The starting design was an 81-residue minibinder modelled against a DUF1643 domain-containing protein from Cyanophyceae. All structures and binding effects described here were computed, not measured.

Target: MVQEAIVSGTAAFSPCGQYRWWLERLWQPAAPRLLFIGLNPSRAAGQRDDPTLRRLVGFAQRWGYGSLEVLNLFARISPSPAVLRRVADPLGAEADSWIQRRLAAQPEATLWLGWGNQGAWRGRDQGGLALLQGRGLWALGLTAAGQPRHPLYVASDVALQPLTWHNQQTLGHPVGTSVSLPGAPPCPVSLAATPCICI

Starting design: MEEDADYIARIEYDSKGELIVTLFDADGKILKRYPVDPDKDLMEVVKELKKILGISPAYDPYPYFENGKAKILIPIKDLDN

Folding the sequences together gives this model.
């Protein structure tokens, strides 16, 4: 695989430095854009070695994207989910607004989810999915618990998969609706307060 | 149970916090029930279910989520493909 050099990199932080709202890496401005939503930032941006970021960029370049933006369900910088659970404010005041702003700024970007099972903590996955209404969603597969798998825990040759008709309704289905497969009519698209997802 | 499905698998947490796969037949009777690692690839659970039911490895059932819980619908009419 030919590695493309990063042309520019930017990040946004809270004034106190404890939260990273957003991070961007650009290497081919003319190529399609990729937005990733993970669990939480493990490290601050910069020149430090970040195994997660390197893996994300590697995937994005292999798939032919020219840039990567990273957002998170929880914006608090933390080395692990266990540490994150002990922080008083793991979400951060601007986490939702940064997700919404970047989605609006990049309506044609591919939206890639990879927050894992810990995304369900405090129902945050449902709150995050509500922000993503109307967007096509992609993942490297789902866990048995129904969460988008984190890229560090998948083989490097796994393809980015669009969520199918049953998955196009985001993670989270309105209560009381079930659809038989195959040959069943498409899942009714109701983007009410509780989005429908089908895997 | 689900319309037109011959088998339904539901994957949900029990009251003890364990993630459980429950396989039902069309009449709603439990055929199999077992714990699963929540971090396991969902498609590996699908492969296990195919083996339990004797379904072709090429068959691609359509798992979905309802209120945060996965469902896997397995219609019998596709077993010959």
């Amino acid at each position: 695989m030919v590695q493309e050099a990063i042309v520019s990199g930017t990040a946004a932080f809270s004034p106190c430095g404890q939260y990273r709202w957003w991070l961007e890496r650009l290497w081919q401005p003319a190529a399609p854009r990729l937005l990733f939503i993970g669990l939480n930032p493990s490290r601050a941006a910069g020149q430090r070695d970040d195994p997660t970021l390197r893996r994300l960029v590697g995937f994005a370049q292999r798939w032919g994207y020219g840039s990567l933006e990273v957002l998170n369900l929880f914006a608090r910088i933390s080395p692990s989910p266990a540490v994150l659970r002990r922080v008083a404010d793991p979400l951060g005041a601007e986490a939702d607004s940064w997700i919404q702003r970047r989605l609006a700024a990049q309506p044609e970007a591919t939206l890639w989810l990879g927050w894992g099972n810990q995304g369900a903590w405090r129902g945050r996955d449902q709150g995050g999915l509500a922000l993503l209404q109307g967007r096509g969603l992609w993942a490297l597969g789902l866990t048995a618990a129904g969460q988008p798998r984190h890229p560090l825990y998948v083989a490097s040759d796994v393809a980015l998969q669009p969520l199918t008709w049953h998955n196009q309704q985001t993670l989270g289905h309105p209560v009381g609706t079930s659809v038989s497969l195959p040959g069943a009519p498409p899942c009714p698209v109701s983007l009410a307060a509780t989005p429908c997802i089908c895997i | 149970m689900e319309e037109d499905a011959d088998y339904i698998a539901r994957i949900e947490y029990d009251s003890k916090g364990e993630l459980i796969v429950t396989l039902f037949d069309a009449d709603g009777k439990i055929l199999k029930r077992y714990p699963v690692d929540p971090d396991k690839d969902l498609m590996e659970v699908v492969k296990e279910l195919k083996k339990i039911l004797g379904i072709s490895p090429a068959y691609d059932p359509y798992p979905y989520f309802e209120n945060g819980k996965a469902k896997i619908l397995i219609p019998i009419k596709d077993l010959d493909n």

The binder sat mainly on target loop L142–G146 (all residues cited above position 100 are the target's, the rest the binder's). Backbone hydrogen bonds joined P38 to A144 and A145, K40 to A144, and L42 to L142, while Y13, L19, V36, L42 and F65 packed around the loop. P38 and D39 hydrogen-bonded to N117, D41 formed a salt bridge with R149, and Y62 rested against H166.

The first mutant combined K40→L and N67→D. K40 bonded to A144 through its backbone, and N67 had no stable contact. In this model, the pair left the binder about equally good at binding, and the start remained the current lead. The pose changed and D67 grazed Q168, but L40 kept the bond, which requires no particular side chain.

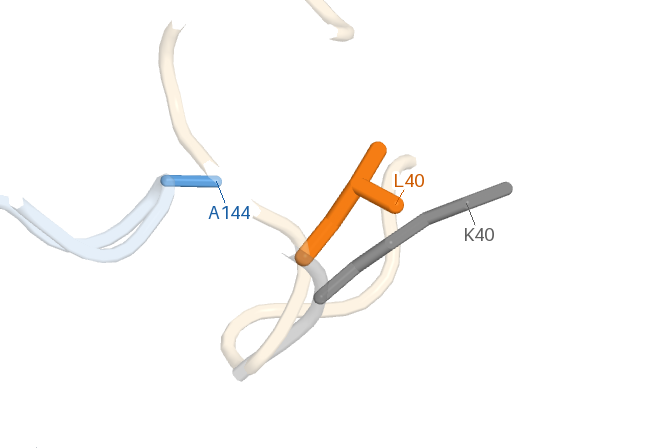
K40→L beside target A144, with the old side chain gray, the new one orange and target residues blue. In every panel, a dashed line is a polar contact in that particular model; the discussion ignores those that don't recur across predictions.

E3→G and G68→I altered two loop residues without persistent target contacts. With both in place, predicted engagement was far weaker than for the current lead, and no reliable pose emerged. Isoleucine may have strained a turn that needed glycine, although neither mutation was tested alone.

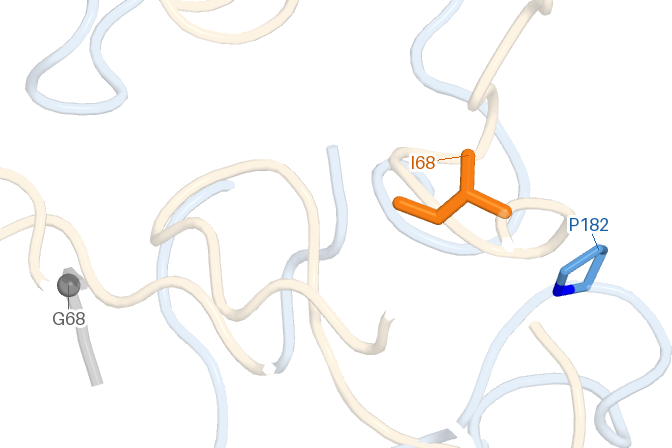
G68→I overlaid on the earlier pose, near target P182.

E66→D shortened a strand 4 residue that made no lasting contact. The computed verdict was essentially unchanged binding, and the mutation was not kept. The pose shifted, but D66 also stayed out of the interface.

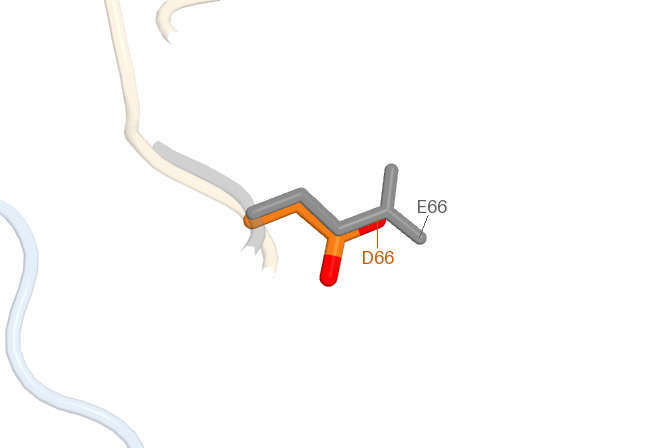
E66→D, with no target residue near enough to draw.

P63→I and F65→V changed strand 4, where P63 had no stable contact and F65 lay against L142 and G146. The pair improved modelled binding and became the current lead. In a shifted pose, both new residues formed backbone hydrogen bonds with C198, and V65 packed against I199. Replacing proline frees a backbone NH, and β-branched residues favor extended chains, so the two together probably helped strand 4 pair with the target's terminal strand.

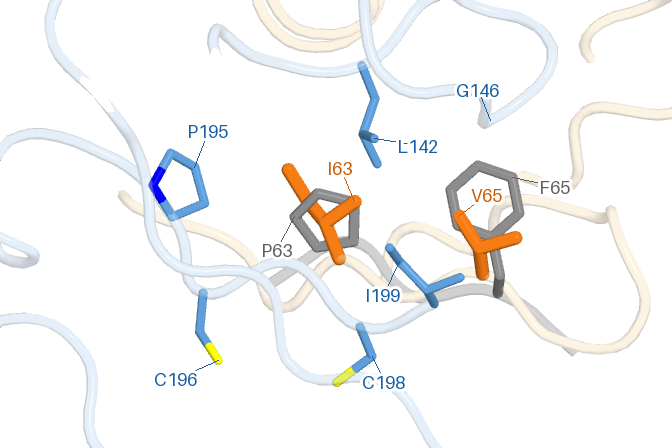
P63→I and F65→V among target L142, G146, C198 and I199.

L19→V shortened a strand 2 side chain that touched A144 and A145. With valine in place, the target was predicted to be engaged far less well. V19 reached only A145, and V36 also lost A144 as the pose shifted. Leucine's length seemed necessary to fill the space around these small alanines.

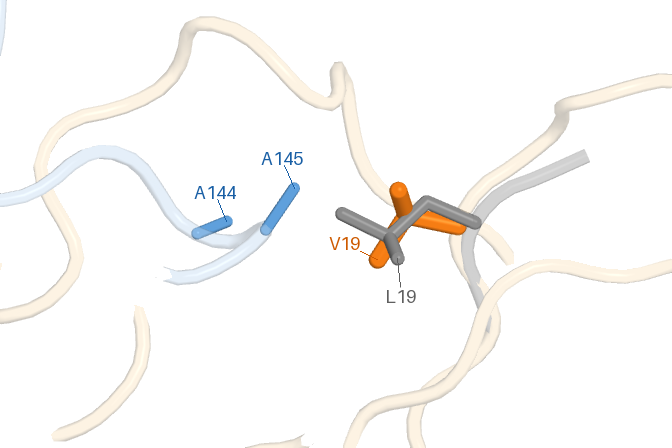
L19→V beside target A144 and A145.

D78→S removed a charge from strand 5, at a position without steady contact. The predicted verdict was improved binding, and the mutation was carried forward. S78 made no lasting contact either, but a shift in pose brought binder I72 against G146, suggesting an indirect benefit.

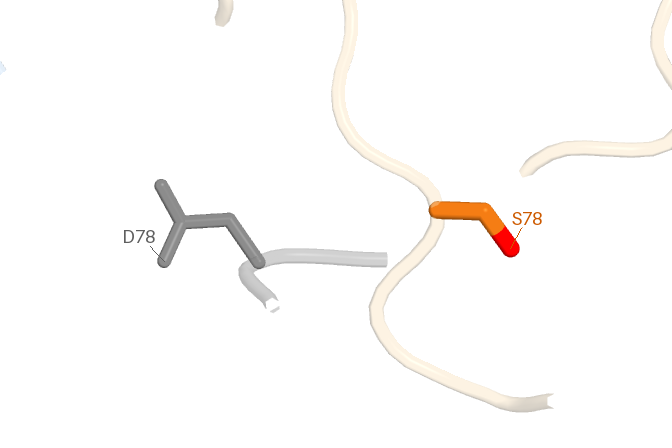
D78→S, with no target residue within drawing range.

Y13→K and L42→K came next. Y13 had packed against A145, and L42 against L142 and A144. The model rated this mutant far worse at binding and could not place it with confidence. Burying charges against a nonpolar patch was the likely cost, though the share of each lysine was unresolved.

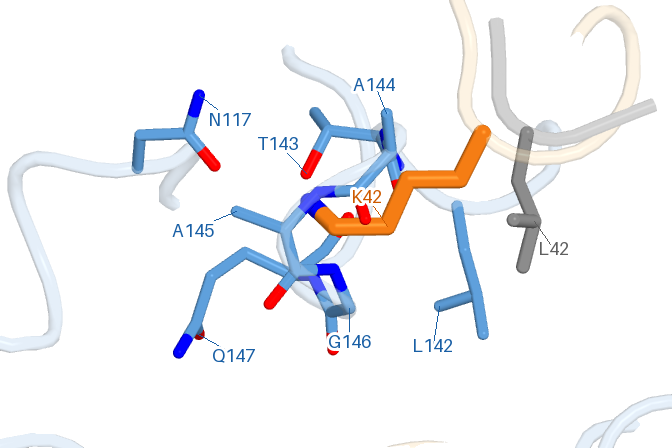
L42→K overlaid on the earlier pose, with target N117 and L142–Q147.

L42→F enlarged the same leucine, which also bonded to the backbone of L142. With phenylalanine there, computed engagement fell far below that of the current lead. F42 kept the bond and both packing partners, but the pose shifted and V65 lost a contact with G146. The rigid ring may have fitted poorly, but the contacts did not explain so large a loss.

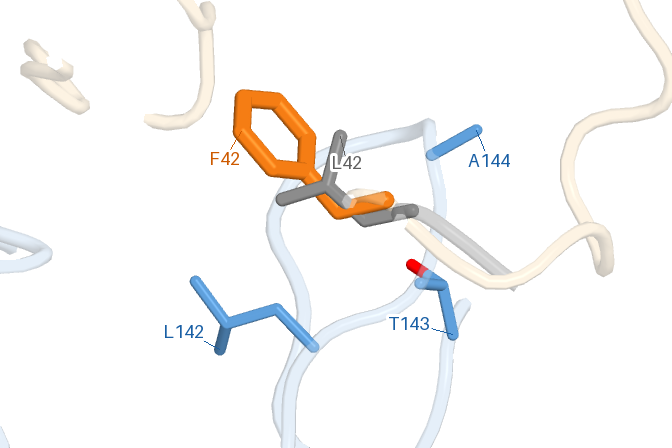
L42→F beside target L142, T143 and A144.

Y64→F removed the hydroxyl from a tyrosine resting on H166, and was paired with E66→D outside the interface. The verdict was sharply reduced predicted binding, with no dependable pose. Because E66→D had been neutral in the starting design, suspicion fell on the lost hydroxyl, although no hydrogen bond from it to the target was evident.

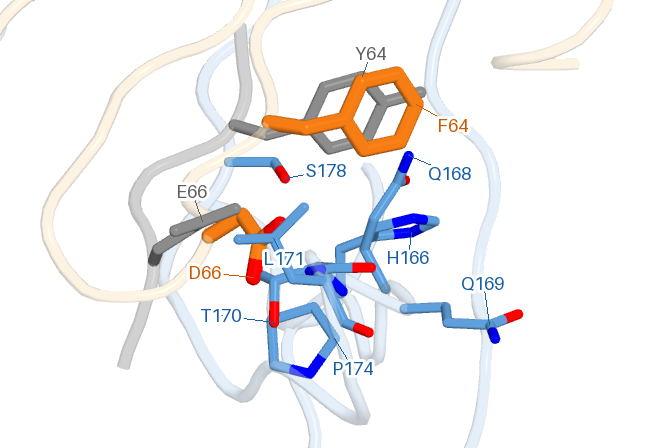
Y64→F and E66→D overlaid on the earlier pose, near target H166 and Q168–L171.

D60→A and Y62→R replaced a loop aspartate without stable contact and a strand 4 tyrosine that only brushed C198. In the model, the pair made a better binder, which became the current lead. R62 packed against C187 and hydrogen-bonded to its backbone, while A60 lightly touched S190 and A192–P195. In the shifted pose, P61 met P195 and bonded to the backbone of C196, and I63 packed against I197, although V65 left G146. Arginine's reach and the longer strand pairing plausibly contributed, but neither mutation was isolated.

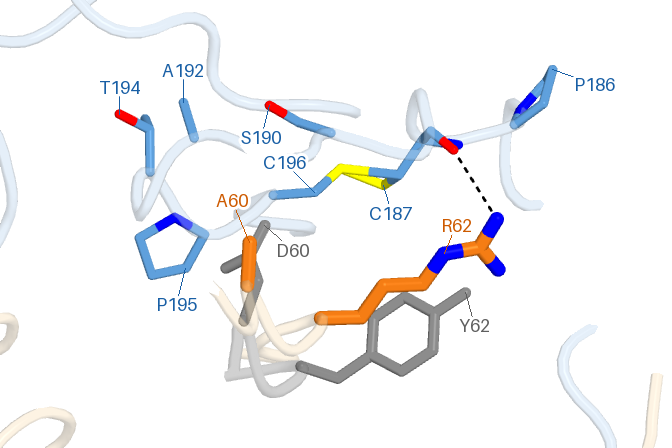
D60→A and Y62→R near target C187, S190, A192 and T194–C196.

K40→E and N67→D introduced acids where K40 bonded to A144 and N67 grazed Q126, L129 and I199. With them, modelled engagement was weaker than for the current lead. E40 kept the backbone bond and D67 grazed only Q126, while V36 lost A144 and P61 lost P195. N67→D had been tolerated alongside K40→L, so the extra negative charge or the remodelled interface may have made the difference.

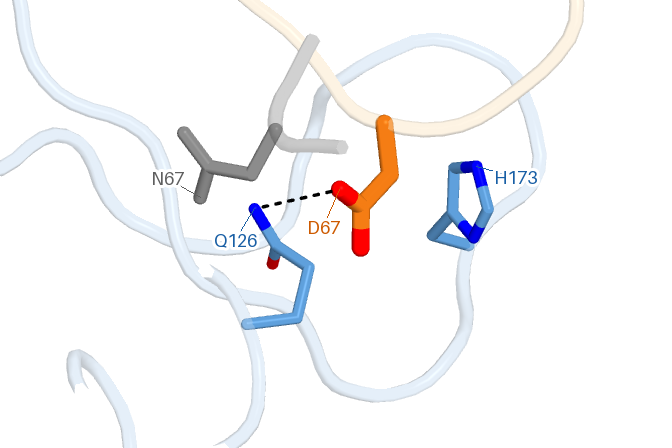
N67→D near target Q126 and H173.

E2→A and A70→I changed two loop residues, of which only A70 touched the target, at A145. Predicted binding was about unchanged, and the current lead stood. I70 packed against G146, but I72 lost that contact and P61 lost both P195 and C196, so gains and losses may have cancelled.

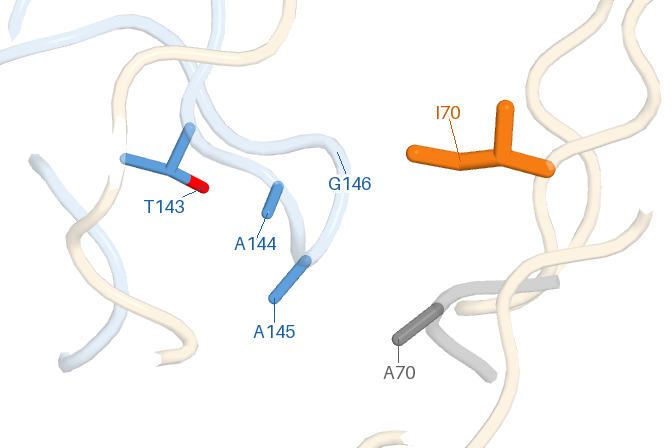
A70→I beside target T143–G146.

E2→I, at a position without steady contact, accompanied V36→E, which replaced a valine packed against A144. In this model, the mutant appeared far worse at binding and had no reliable pose. A carboxylate in the nonpolar lining around A144 was the likelier cause, though the pairing left this unproven.

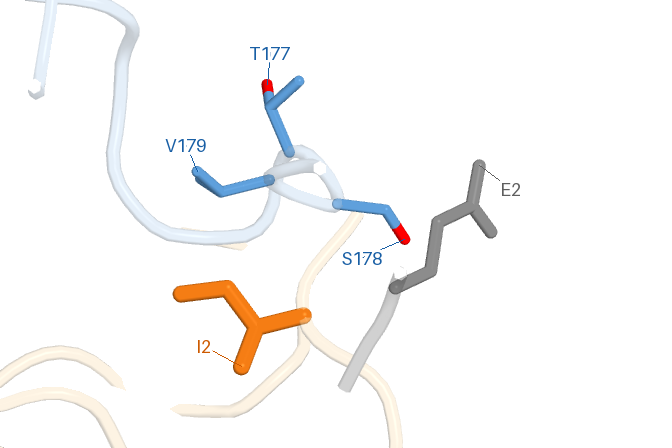
E2→I overlaid on the earlier pose, near target T177, S178 and V179.

P61→I and Y64→F replaced a proline contacting P195 and C196 and a tyrosine now packed against H166, L181 and C198. With both in place, the target was predicted to be engaged less well. The binder adopted a different pose, in which I61 had no stable partner and F64 lay against T194. Proline's rigidity, tyrosine's hydroxyl or both may have helped position this edge.

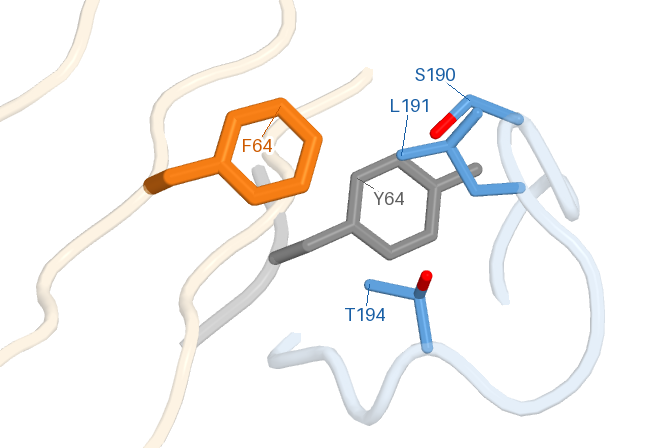
Y64→F near target S190, L191 and T194.

Y64→D and N67→D replaced that same well-packed tyrosine and the asparagine grazing Q126, L129 and I199. The computed verdict was reduced binding. D64 retained only H166, and D67 brushed T170. A short, charged side chain probably could not cover L181 and C198 as the ring had, although N67→D may have contributed.

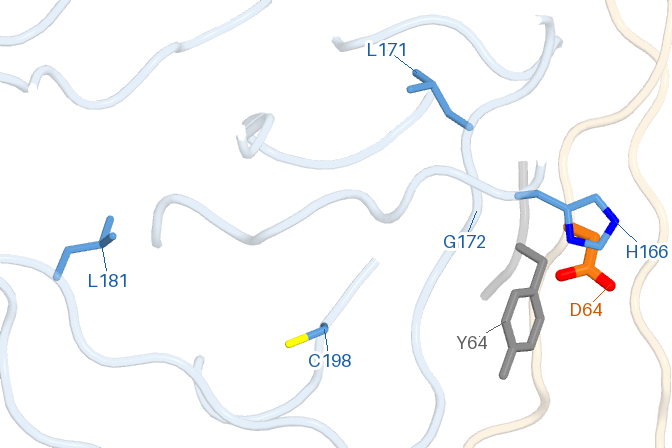
Y64→D among target H166, L181 and C198.

K40→I and I63→V altered both parts of the interface. K40 bonded to A144, while I63 packed against P195 and I197 and paired with the backbones of C196 and C198. The mutant was modelled as a worse binder than the current lead. I40 kept its bond, but in a different pose V63 touched G146 and bonded to V179 instead. Since position 40 had earlier accepted leucine, the smaller side chain at 63 was the more plausible cause.

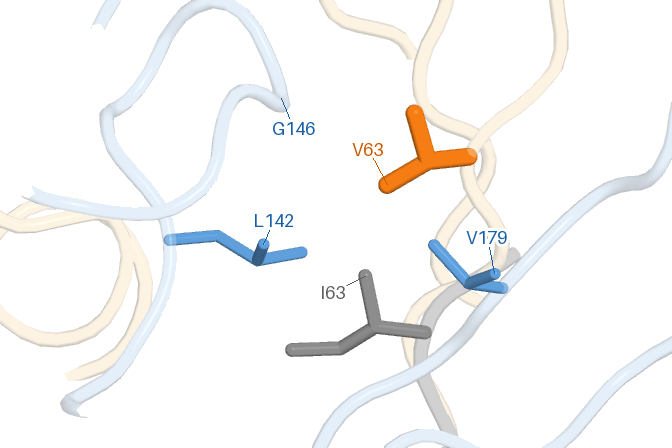
I63→V near target L142, G146 and V179.

The best design overall carried D60→A, Y62→R, P63→I, F65→V and D78→S. It had a confidently modelled interface and was predicted to bind far better than the start.

Final design: MEEDADYIARIEYDSKGELIVTLFDADGKILKRYPVDPDKDLMEVVKELKKILGISPAYAPRIYVENGKAKILIPIKSLDN

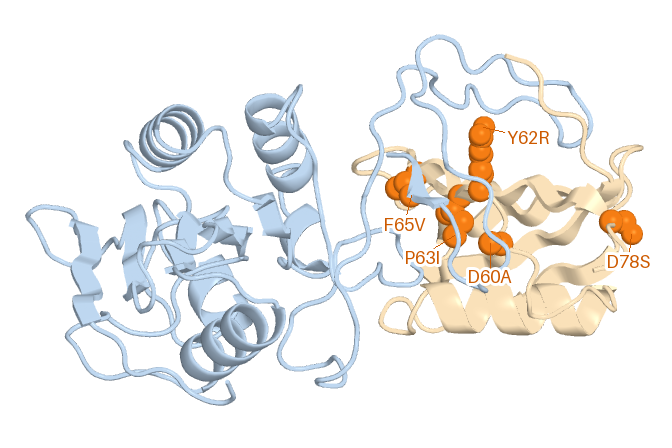
The final complex, with the target pale blue, the binder pale orange and side chains that differ from the start as orange spheres.

The predictions favored a binder that held two parts of this target. At loop L142–G146, they favored backbone hydrogen bonds from binder positions 38, 40 and 42, enclosed by closely fitted aliphatic side chains at L19, V36 and L42, with D39 meeting N117 and D41 meeting R149. Along the target's terminal segment, P195–I199, they favored backbone pairing through P61 and the β-branched I63 and V65, supported by R62 reaching C187 and Y64 covering H166, L181 and C198. Small uncharged residues suited positions 60 and 78.

The clearest changes to avoid were shortening L19 to valine and enlarging L42 to phenylalanine. Paired mutations also argued, less directly, against charges at 13, 36 and 42, added acids at 40 and 67 together, and replacement of P61, I63, Y64 or G68.